Student: A lysine at the end of a helix stands out in this site, offering both its side chain and its backbone for hydrogen bonds. It belongs to the OmpA-like domain of outer membrane protein A from Shigella flexneri, and the binder is an antibody Fv.

The target sequence is: VQTKHFTLKSDVLFNFNKATLKPEGQAALDQLYSQLSNLDPKDGSVVVLGYTDRIGSDAYNQGLSERRAQSVVDYLISKGIPADKISARGMGESNPVTGNTCDNVKQRAALIDCLAPDRRVEIEVKGIK

The starting design is: VH: QVQLVQSGAEVKKPGASVKVSCKAFGYTSTSSNLHWVRQAPGQGLEWVGWIAPKGRYKNYAQKFQGRVTMTRDTSISTAYMELSRLRSDDTAVYYCARIRLFSNALDIWGQGTMVTVSS VL: DIQMTQSPSSVSASVGDRVTIACRASESIHNVLNWYQQRPGKAPQLLIYAYSKLQSGVPSRFSGSGSGTDFTLTINSLQPEDFATYYCQQRLHPPYTFGGGTKLEIK

The two are predicted to dock like this:
Amino acid sequence: VQTKHFTLKSDVLFNFNKATLKPEGQAALDQLYSQLSNLDPKDGSVVVLGYTDRIGSDAYNQGLSERRAQSVVDYLISKGIPADKISARGMGESNPVTGNTCDNVKQRAALIDCLAPDRRVEIEVKGIK
Amino acid sequence: QVQLVQSGAEVKKPGASVKVSCKAFGYTSTSSNLHWVRQAPGQGLEWVGWIAPKGRYKNYAQKFQGRVTMTRDTSISTAYMELSRLRSDDTAVYYCARIRLFSNALDIWGQGTMVTVSS
Amino acid sequence: DIQMTQSPSSVSASVGDRVTIACRASESIHNVLNWYQQRPGKAPQLLIYAYSKLQSGVPSRFSGSGSGTDFTLTINSLQPEDFATYYCQQRLHPPYTFGGGTKLEIK
């Protein structure tokens, strides 16, 4: 069993507070789709995980992350990934890659920039070979 | 091993409909999309569309939109392609084919179904 | 729609020859390109996927190369069973268009 992991920045994929893919986001997913099409498993699955930064309520972030993950899944299905082999999961603000490195950033705009790595979509591809 | 077996040849009059079946053996029918491709006599290959394993998602080439319907019956591992308002230029061999997972290459093809539309 | 142009449309060759078939896409397809072989009276068979990867069971005399919009299928040391029609197909954007085909005939 082989697992491959891809990370895409949400700021590339979506406009602020939106789950509709930007044209730039579709282009990034086309490149990722090309990489997926190079895989050669006998069976496999794809999980798309949406993440936010910690700004905003837990409930809001959970909902946004779910909708964003689903938008990515829907796009990949439209490219021909089997619908029964791909799923979306919203992770809200959990698992911040920034950890506590932005805790001392006081200016709002600087904090938003510091937390950018947390605003991401992770794509896990598991294959059986 | 996976095998795709299609229904037999059909002869139809213009304006009629045809429904071609494609049954999967060596069952992994829920694991990949099924594509339909046609080939008119002496001509090249033309993509018609695909249907997802459980039938919810479908994608049809624009030229067939409104005339083609793809369905699946998972209980008997069978997919169908129905083409309506047939014309003589719909005369072709119709193939079903499944993809390799993620690579989207059509790695298993049915034997083809000849559909002849004659007035 | 992405148009796929194959050349030549036909080629005559002898057993043992090297044959090269070209396929050009009207826009970049990010190397999401497949090649199929169709022997007379038979369904197509997958030959190469991801522009250069050989399908299981395909002899090593077949190879694929290219990038972006320009792709090539090469058959080294042609064999009697290789006389068939060859098609490229892009799989990046629906409709998943095929090239017009290249018929390889015995000289």

How should I read the comparisons?

Tutor: Every structure and outcome here is a computed estimate that only experiments could confirm. Each round tests a replacement on the baseline, the best design so far. Numbering is sequential along each chain, and binder residues are labelled VH or VL.

Student: VH Thr30, in CDR-H1, only grazes target Asp84. Is VH T30Y a gain-of-affinity replacement?

Tutor: No, it reduces predicted affinity. The variant has no reliable pose, so its contacts cannot explain why. The bulky ring may fit poorly at this edge of the interface.

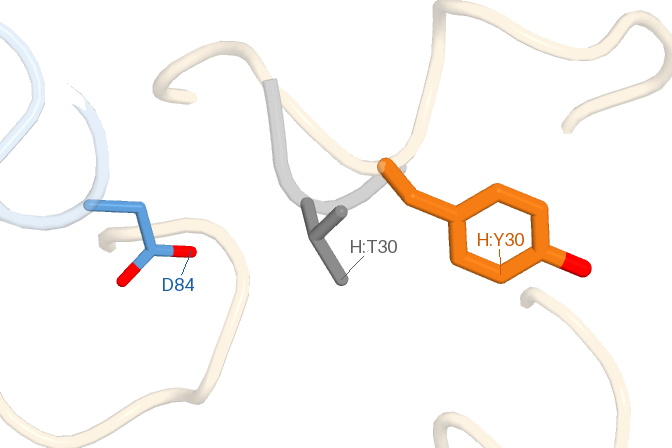
VH T30Y near target Asp84, with the old side chain in gray, the new one in orange and the target's residue in blue. The close-ups each come from a single predicted structure, whose polar contacts are dashed; only those that persist from model to model count as bonds in the text.

Student: VL Tyr96, in CDR-L3, hydrogen-bonds to the backbone of that lysine, target Lys79. Is VL Y96E predicted to improve on the baseline?

Tutor: No, it is a large step backward, and the pose becomes uncertain. A charged glutamate cannot donate a hydrogen bond as the tyrosine hydroxyl can, and it is costly to bury, which may explain the loss.

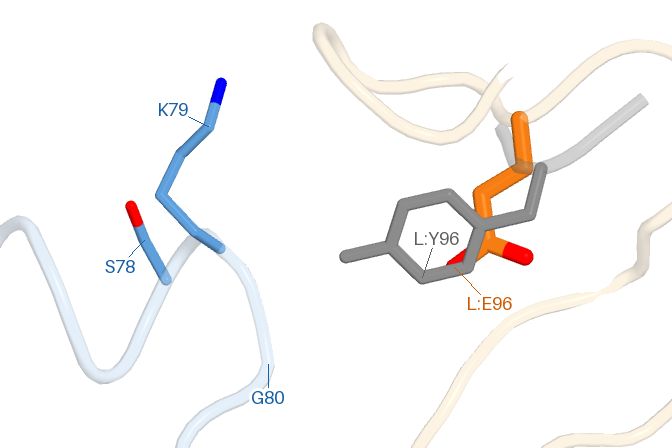
VL Y96E beside target Ser78, Lys79 and Gly80.

Student: In the same loop, VL His93 also hydrogen-bonds to target Lys79. What happens to binding with VL H93N?

Tutor: It likely goes down, and no dependable pose is predicted. Asparagine can form hydrogen bonds too, so the cause is unclear.

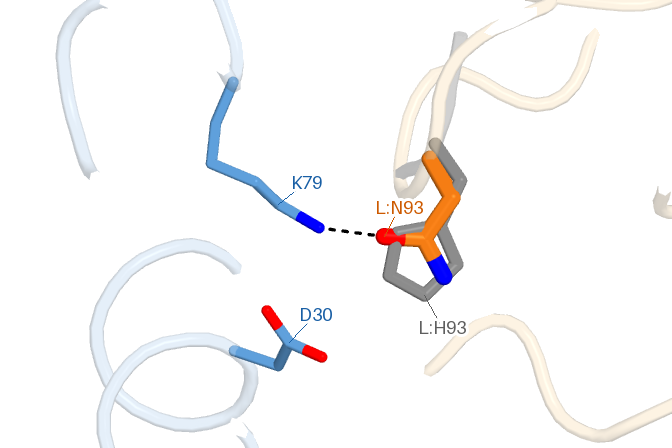
VL H93N with target Asp30 and Lys79.

Student: VH Ser103, in CDR-H3, lightly brushes target Ser37. Compared with the baseline, does VH S103Y have improved binding?

Tutor: No, predicted binding declines sharply, and the binder cannot be placed with confidence. Perhaps the loop lies too close to the target here to accommodate an aromatic ring.

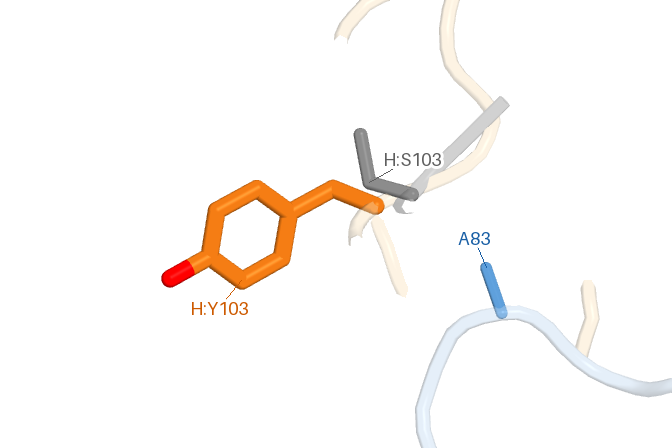
VH S103Y near target Ala83, with the old binder laid onto the new pose.

Student: Its neighbour VH Asn104 lies against target Tyr33 and hydrogen-bonds to it. Does VH N104M weaken or strengthen binding?

Tutor: Neither; predicted binding is steady, and the baseline stays. Methionine gives up the hydrogen bond but packs against target Tyr33 and Ile81, while VH Phe102 loses its own contact with that isoleucine. The gains and losses plausibly cancel.

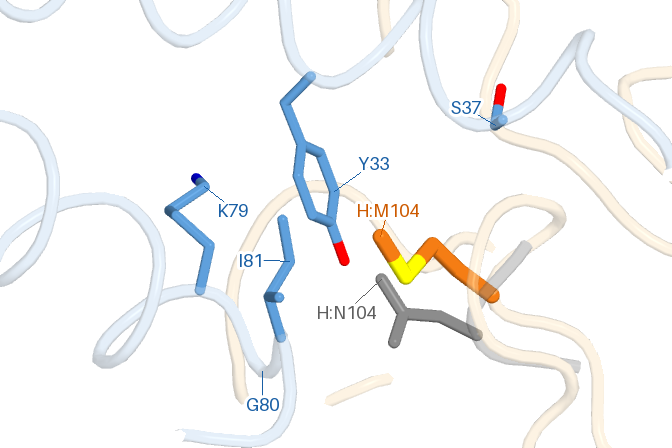
VH N104M among target Tyr33, Ser37, Lys79, Gly80 and Ile81.

Student: VH Lys54, in CDR-H2, makes only marginal contact with target Asp84. Does VH K54N bring a gain in affinity?

Tutor: No, computed affinity drops a long way, with no trustworthy pose. So light a contact hardly explains that, though opposite charges attract at a distance and a neutral asparagine would forfeit the pull toward the aspartate.

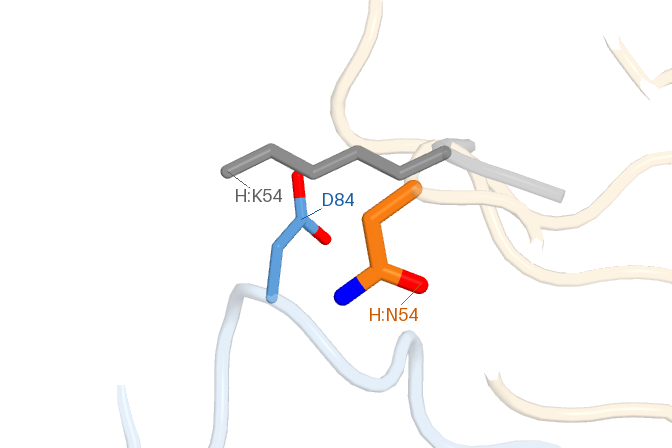
VH K54N beside target Asp84.

Student: VL Leu92, in CDR-L3, rests on target Asp30, and its backbone hydrogen-bonds to target Lys79. Is VL L92M predicted to be an improvement?

Tutor: No, it is roughly equal and is not kept. Methionine preserves both contacts and adds packing on target Tyr33. Elsewhere VH Lys54 gains a salt bridge to target Asp84, while VH Trp50 loses contact with target Ile77. A bond made through the backbone probably leaves some freedom in the side chain.

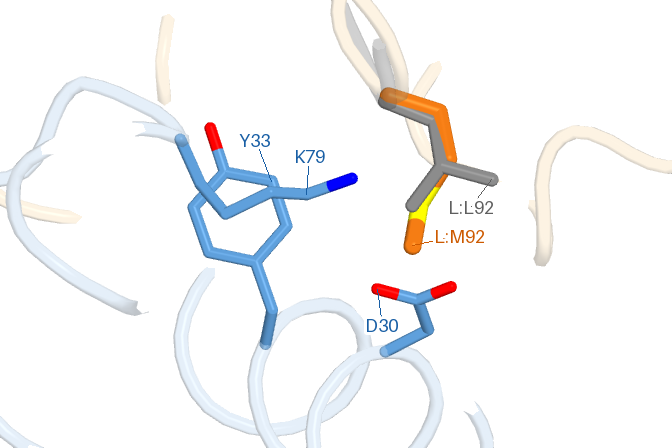
VL L92M with target Asp30, Tyr33 and Lys79.

Student: VH Pro53, in CDR-H2, sits against target Asp84. What happens to binding in the VH P53F variant?

Tutor: It is expected to go down, and the pose is unresolved. Proline restricts the backbone, so a larger, less constrained residue may disturb the shape of the loop.

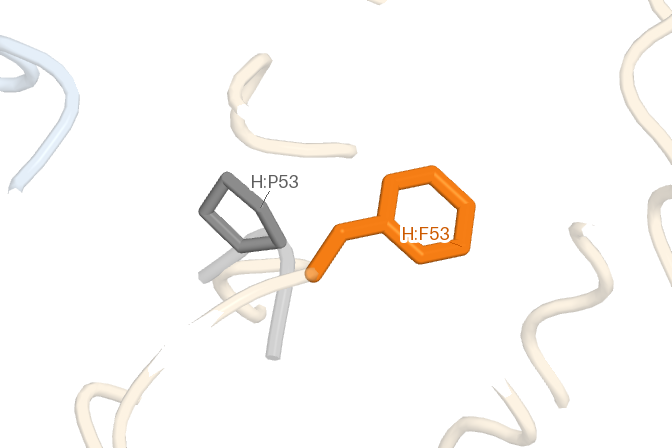
VH P53F with the old binder laid onto the new pose and no target residue close enough to be drawn.

Student: VH Leu101, in CDR-H3, nestles among target Asp43, Gly44, Pro82 and Lys85. Does VH L101A bind better than the baseline?

Tutor: No, modelled binding declines greatly, and no convincing pose emerges. Leucine bridges separate stretches of the target chain, and alanine's methyl group is probably too small to fill the space between them.

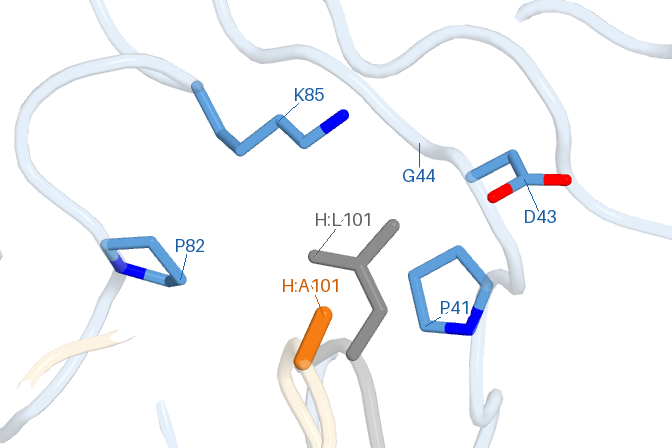
VH L101A among target Pro41, Asp43, Gly44, Pro82 and Lys85.

Student: VL His30, in CDR-L1, hydrogen-bonds through its backbone to target Ser34. Does VL H30L weaken or strengthen binding?

Tutor: It strengthens predicted binding and becomes the baseline. Leucine keeps the backbone bond and adds packing against target Asp30 and Gln31. Even polar residues have carbon-rich stems, and leucine seems to fit those on this helix better than histidine does.

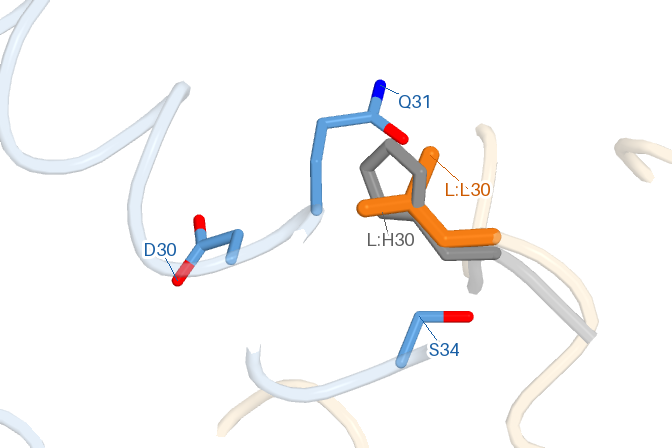
VL H30L beside target Asp30, Gln31 and Ser34.

Student: On this baseline, VL His93 still hydrogen-bonds to target Lys79. Is VL H93N a gain-of-affinity replacement here?

Tutor: No, predicted affinity is essentially unchanged, so histidine stays. Asparagine makes the bond to target Lys79, which may be why it can stand in. The same replacement fares worse on the starting design, so its effect appears to depend on the surrounding sequence.

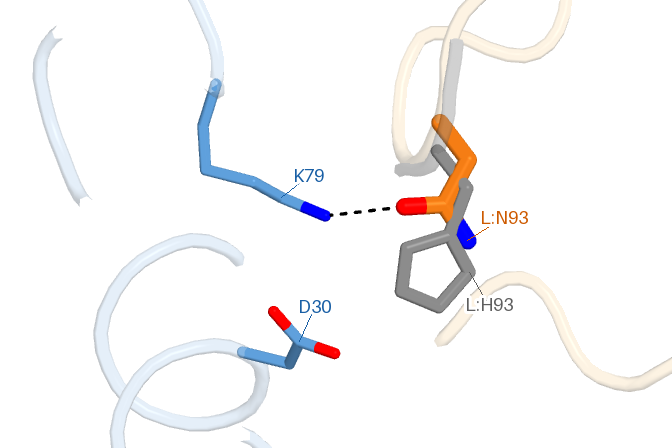
VL H93N shown with target Asp30 and Lys79.

Student: VL Leu92 still touches target Asp30 and bonds through its backbone to target Lys79. Is VL L92F predicted to improve on the baseline?

Tutor: No, it is about equal, and leucine remains. Phenylalanine retains both contacts. Together with the methionine result, this suggests that various large hydrophobic side chains will serve while the backbone bond holds.

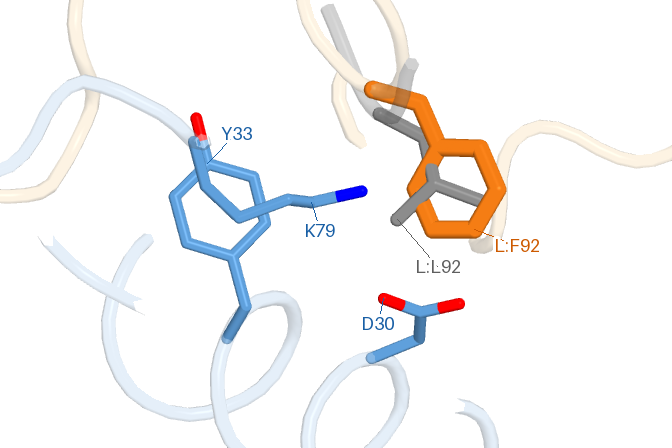
VL L92F with target Asp30, Tyr33 and Lys79.

Student: VH Arg100, in CDR-H3, forms a salt bridge with target Asp40. What happens to binding with VH R100V?

Tutor: It is predicted to go down. Valine touches target Pro41 but cannot pair with the aspartate, and VH Phe102 loses target Pro41, Gly44 and Ser45 while gaining Leu36. New hydrogen bonds elsewhere apparently fail to make up for the lost charge pair and the altered packing.

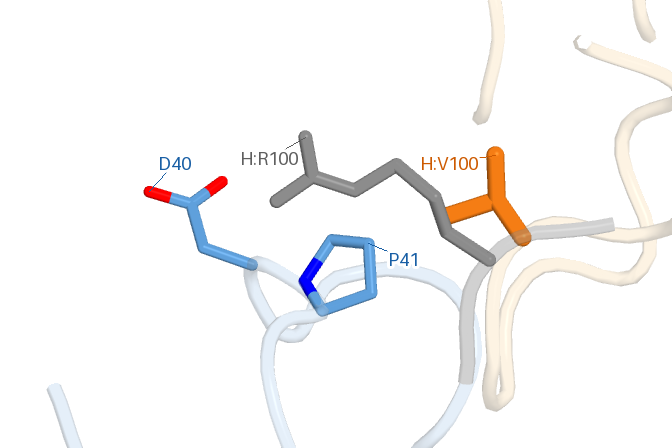
VH R100V beside target Asp40 and Pro41.

Student: Returning to VL His93 and its hydrogen bond to target Lys79, does VL H93Y have improved binding?

Tutor: No, computed binding declines. Tyrosine leaves the lysine to pack against and hydrogen-bond with target Asp30. Across the interface, VH Arg100 trades its salt bridge to target Asp40 for bonds to the backbone of target Pro41 and Lys42. Either exchange could be responsible.

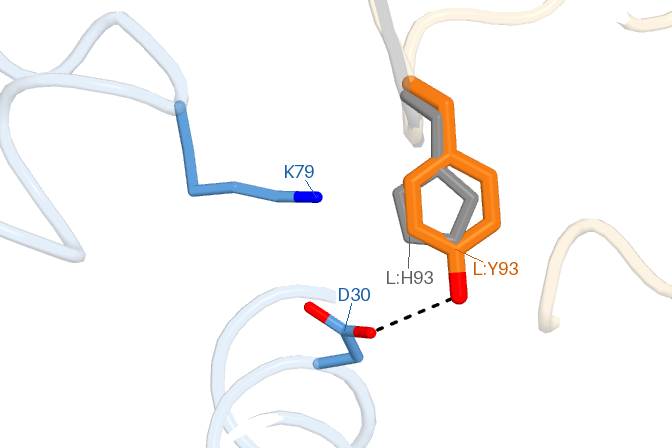
VL H93Y with target Asp30 and Lys79.

Student: VL Gln55, in CDR-L2, has no consistent contact with the target. Does VL Q55A weaken or strengthen binding?

Tutor: It probably weakens it, though the prediction leaves some doubt. Alanine makes no steady contact either, but the salt bridge from VH Arg100 to target Asp40 disappears and the packing of VH Phe102 shifts. The glutamine may help indirectly by supporting CDR-H3.

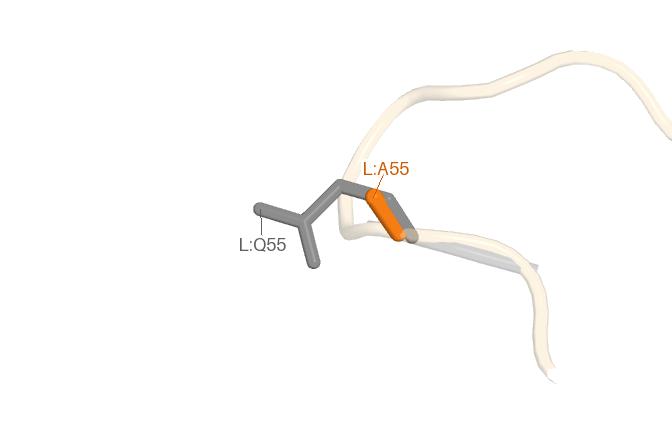
VL Q55A, with no target residue near enough to be drawn.

Student: VL Arg91, in CDR-L3, only skims target Tyr33 and Lys79. Is VL R91T a gain-of-affinity replacement?

Tutor: Yes, predicted affinity improves greatly, and it joins VL H30L in the baseline. The threonine's backbone hydrogen-bonds to target Tyr33. VH Arg100 adds packing on target Asp40 and a bond to its backbone, and VH Phe102 reaches target Leu36, although some packing elsewhere is lost. Removing a long, positive side chain near target Lys79 may relieve crowding or repulsion and let the loops settle.

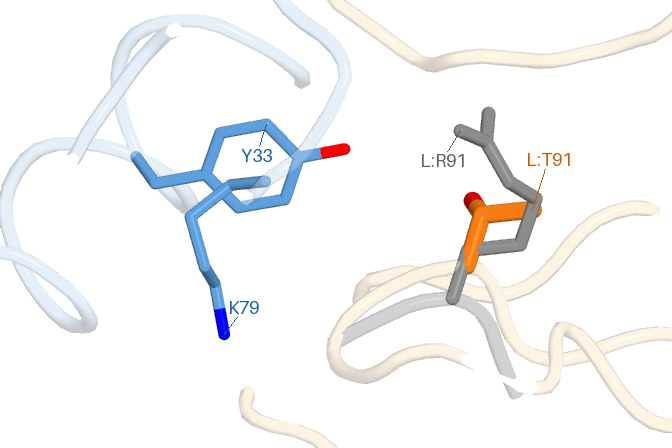
VL R91T beside target Tyr33 and Lys79.

Student: VL Ala50, in CDR-L2, is just within reach of target Ser37 and Asn38. Is VL A50S predicted to be an improvement?

Tutor: No, it is roughly level and is not carried forward. Serine touches target Asn38 and hydrogen-bonds to it, but VH Arg100 loses its bond to the backbone of target Asp40, and other CDR-H3 packing slips. The local gain seems to be offset.

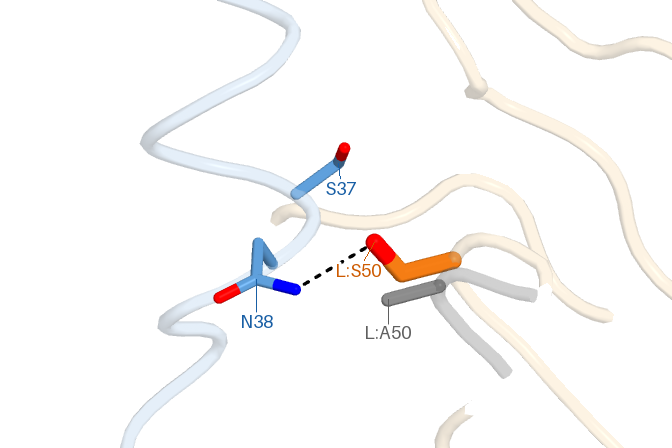
VL A50S with target Ser37 and Asn38.

Student: VH Ser32, in CDR-H1, has a glancing contact with target Pro82. Compared with the baseline, does VH S32L bind better?

Tutor: Yes, predicted binding improves slightly, and the replacement is kept. Leucine only brushes target Pro82 and Lys85, which explains little. The backbone of VH Phe102 gains a hydrogen bond to target Ser37, so the benefit may be indirect.

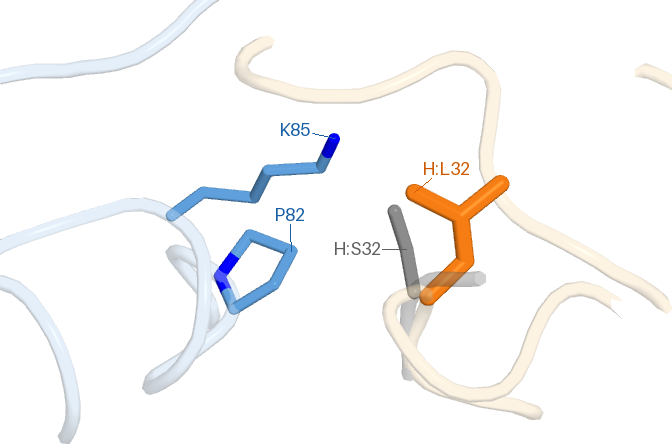
VH S32L near target Pro82 and Lys85.

Student: Which design ranks highest overall?

Tutor: The one carrying VL H30L/R91T and VH S32L. It is predicted to bind far better than the starting design, and its interface is modelled with confidence.

Its sequence is: VH: QVQLVQSGAEVKKPGASVKVSCKAFGYTSTSLNLHWVRQAPGQGLEWVGWIAPKGRYKNYAQKFQGRVTMTRDTSISTAYMELSRLRSDDTAVYYCARIRLFSNALDIWGQGTMVTVSS VL: DIQMTQSPSSVSASVGDRVTIACRASESILNVLNWYQQRPGKAPQLLIYAYSKLQSGVPSRFSGSGSGTDFTLTINSLQPEDFATYYCQQTLHPPYTFGGGTKLEIK

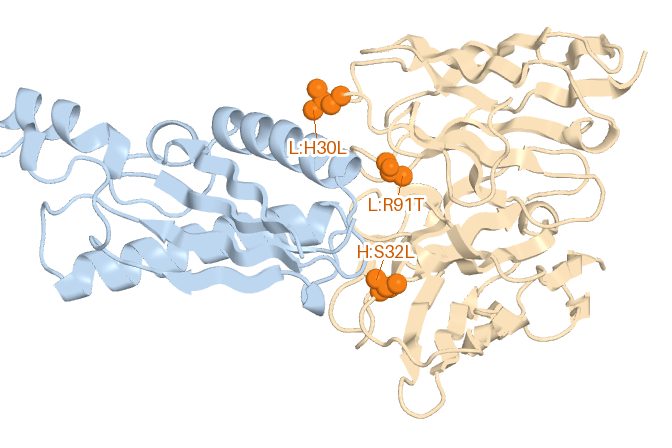
The whole final complex, with the target in pale blue, the binder in pale orange and the side chains that differ from the start as orange spheres.

Student: What does this target want from a binder?

Tutor: The predictions favor a CDR-H3 that combines charge with hydrophobic bulk. VH Arg100 pairs with target Asp40, VH Leu101 fills the space by target Gly44, Pro82 and Lys85, and a small VH Ser103 fits against target Ser37 and Asp40. VH Phe102 packs broadly around target Leu36, Val46 and Ile81, though no replacement tests it.

On the VL side, they favor hydrogen bonds to target Lys79 from VL Tyr96, VL His93 and the backbone of VL Leu92. They also prefer leucine at VL position 30, against the target helix, and compact, neutral threonine over arginine at VL position 91. Leucine at VH position 32 helps a little, while VL position 92 accepts other large hydrophobic residues and VH position 104 accepts methionine.

The predictions argue against aromatic rings at VH positions 30, 53 and 103, tyrosine at VL position 93 and glutamate at VL position 96. They also discourage shrinking VH Leu101, removing the positive side chains of VH Lys54 or VH Arg100, and probably trimming VL Gln55, even though it has no steady contact with the target.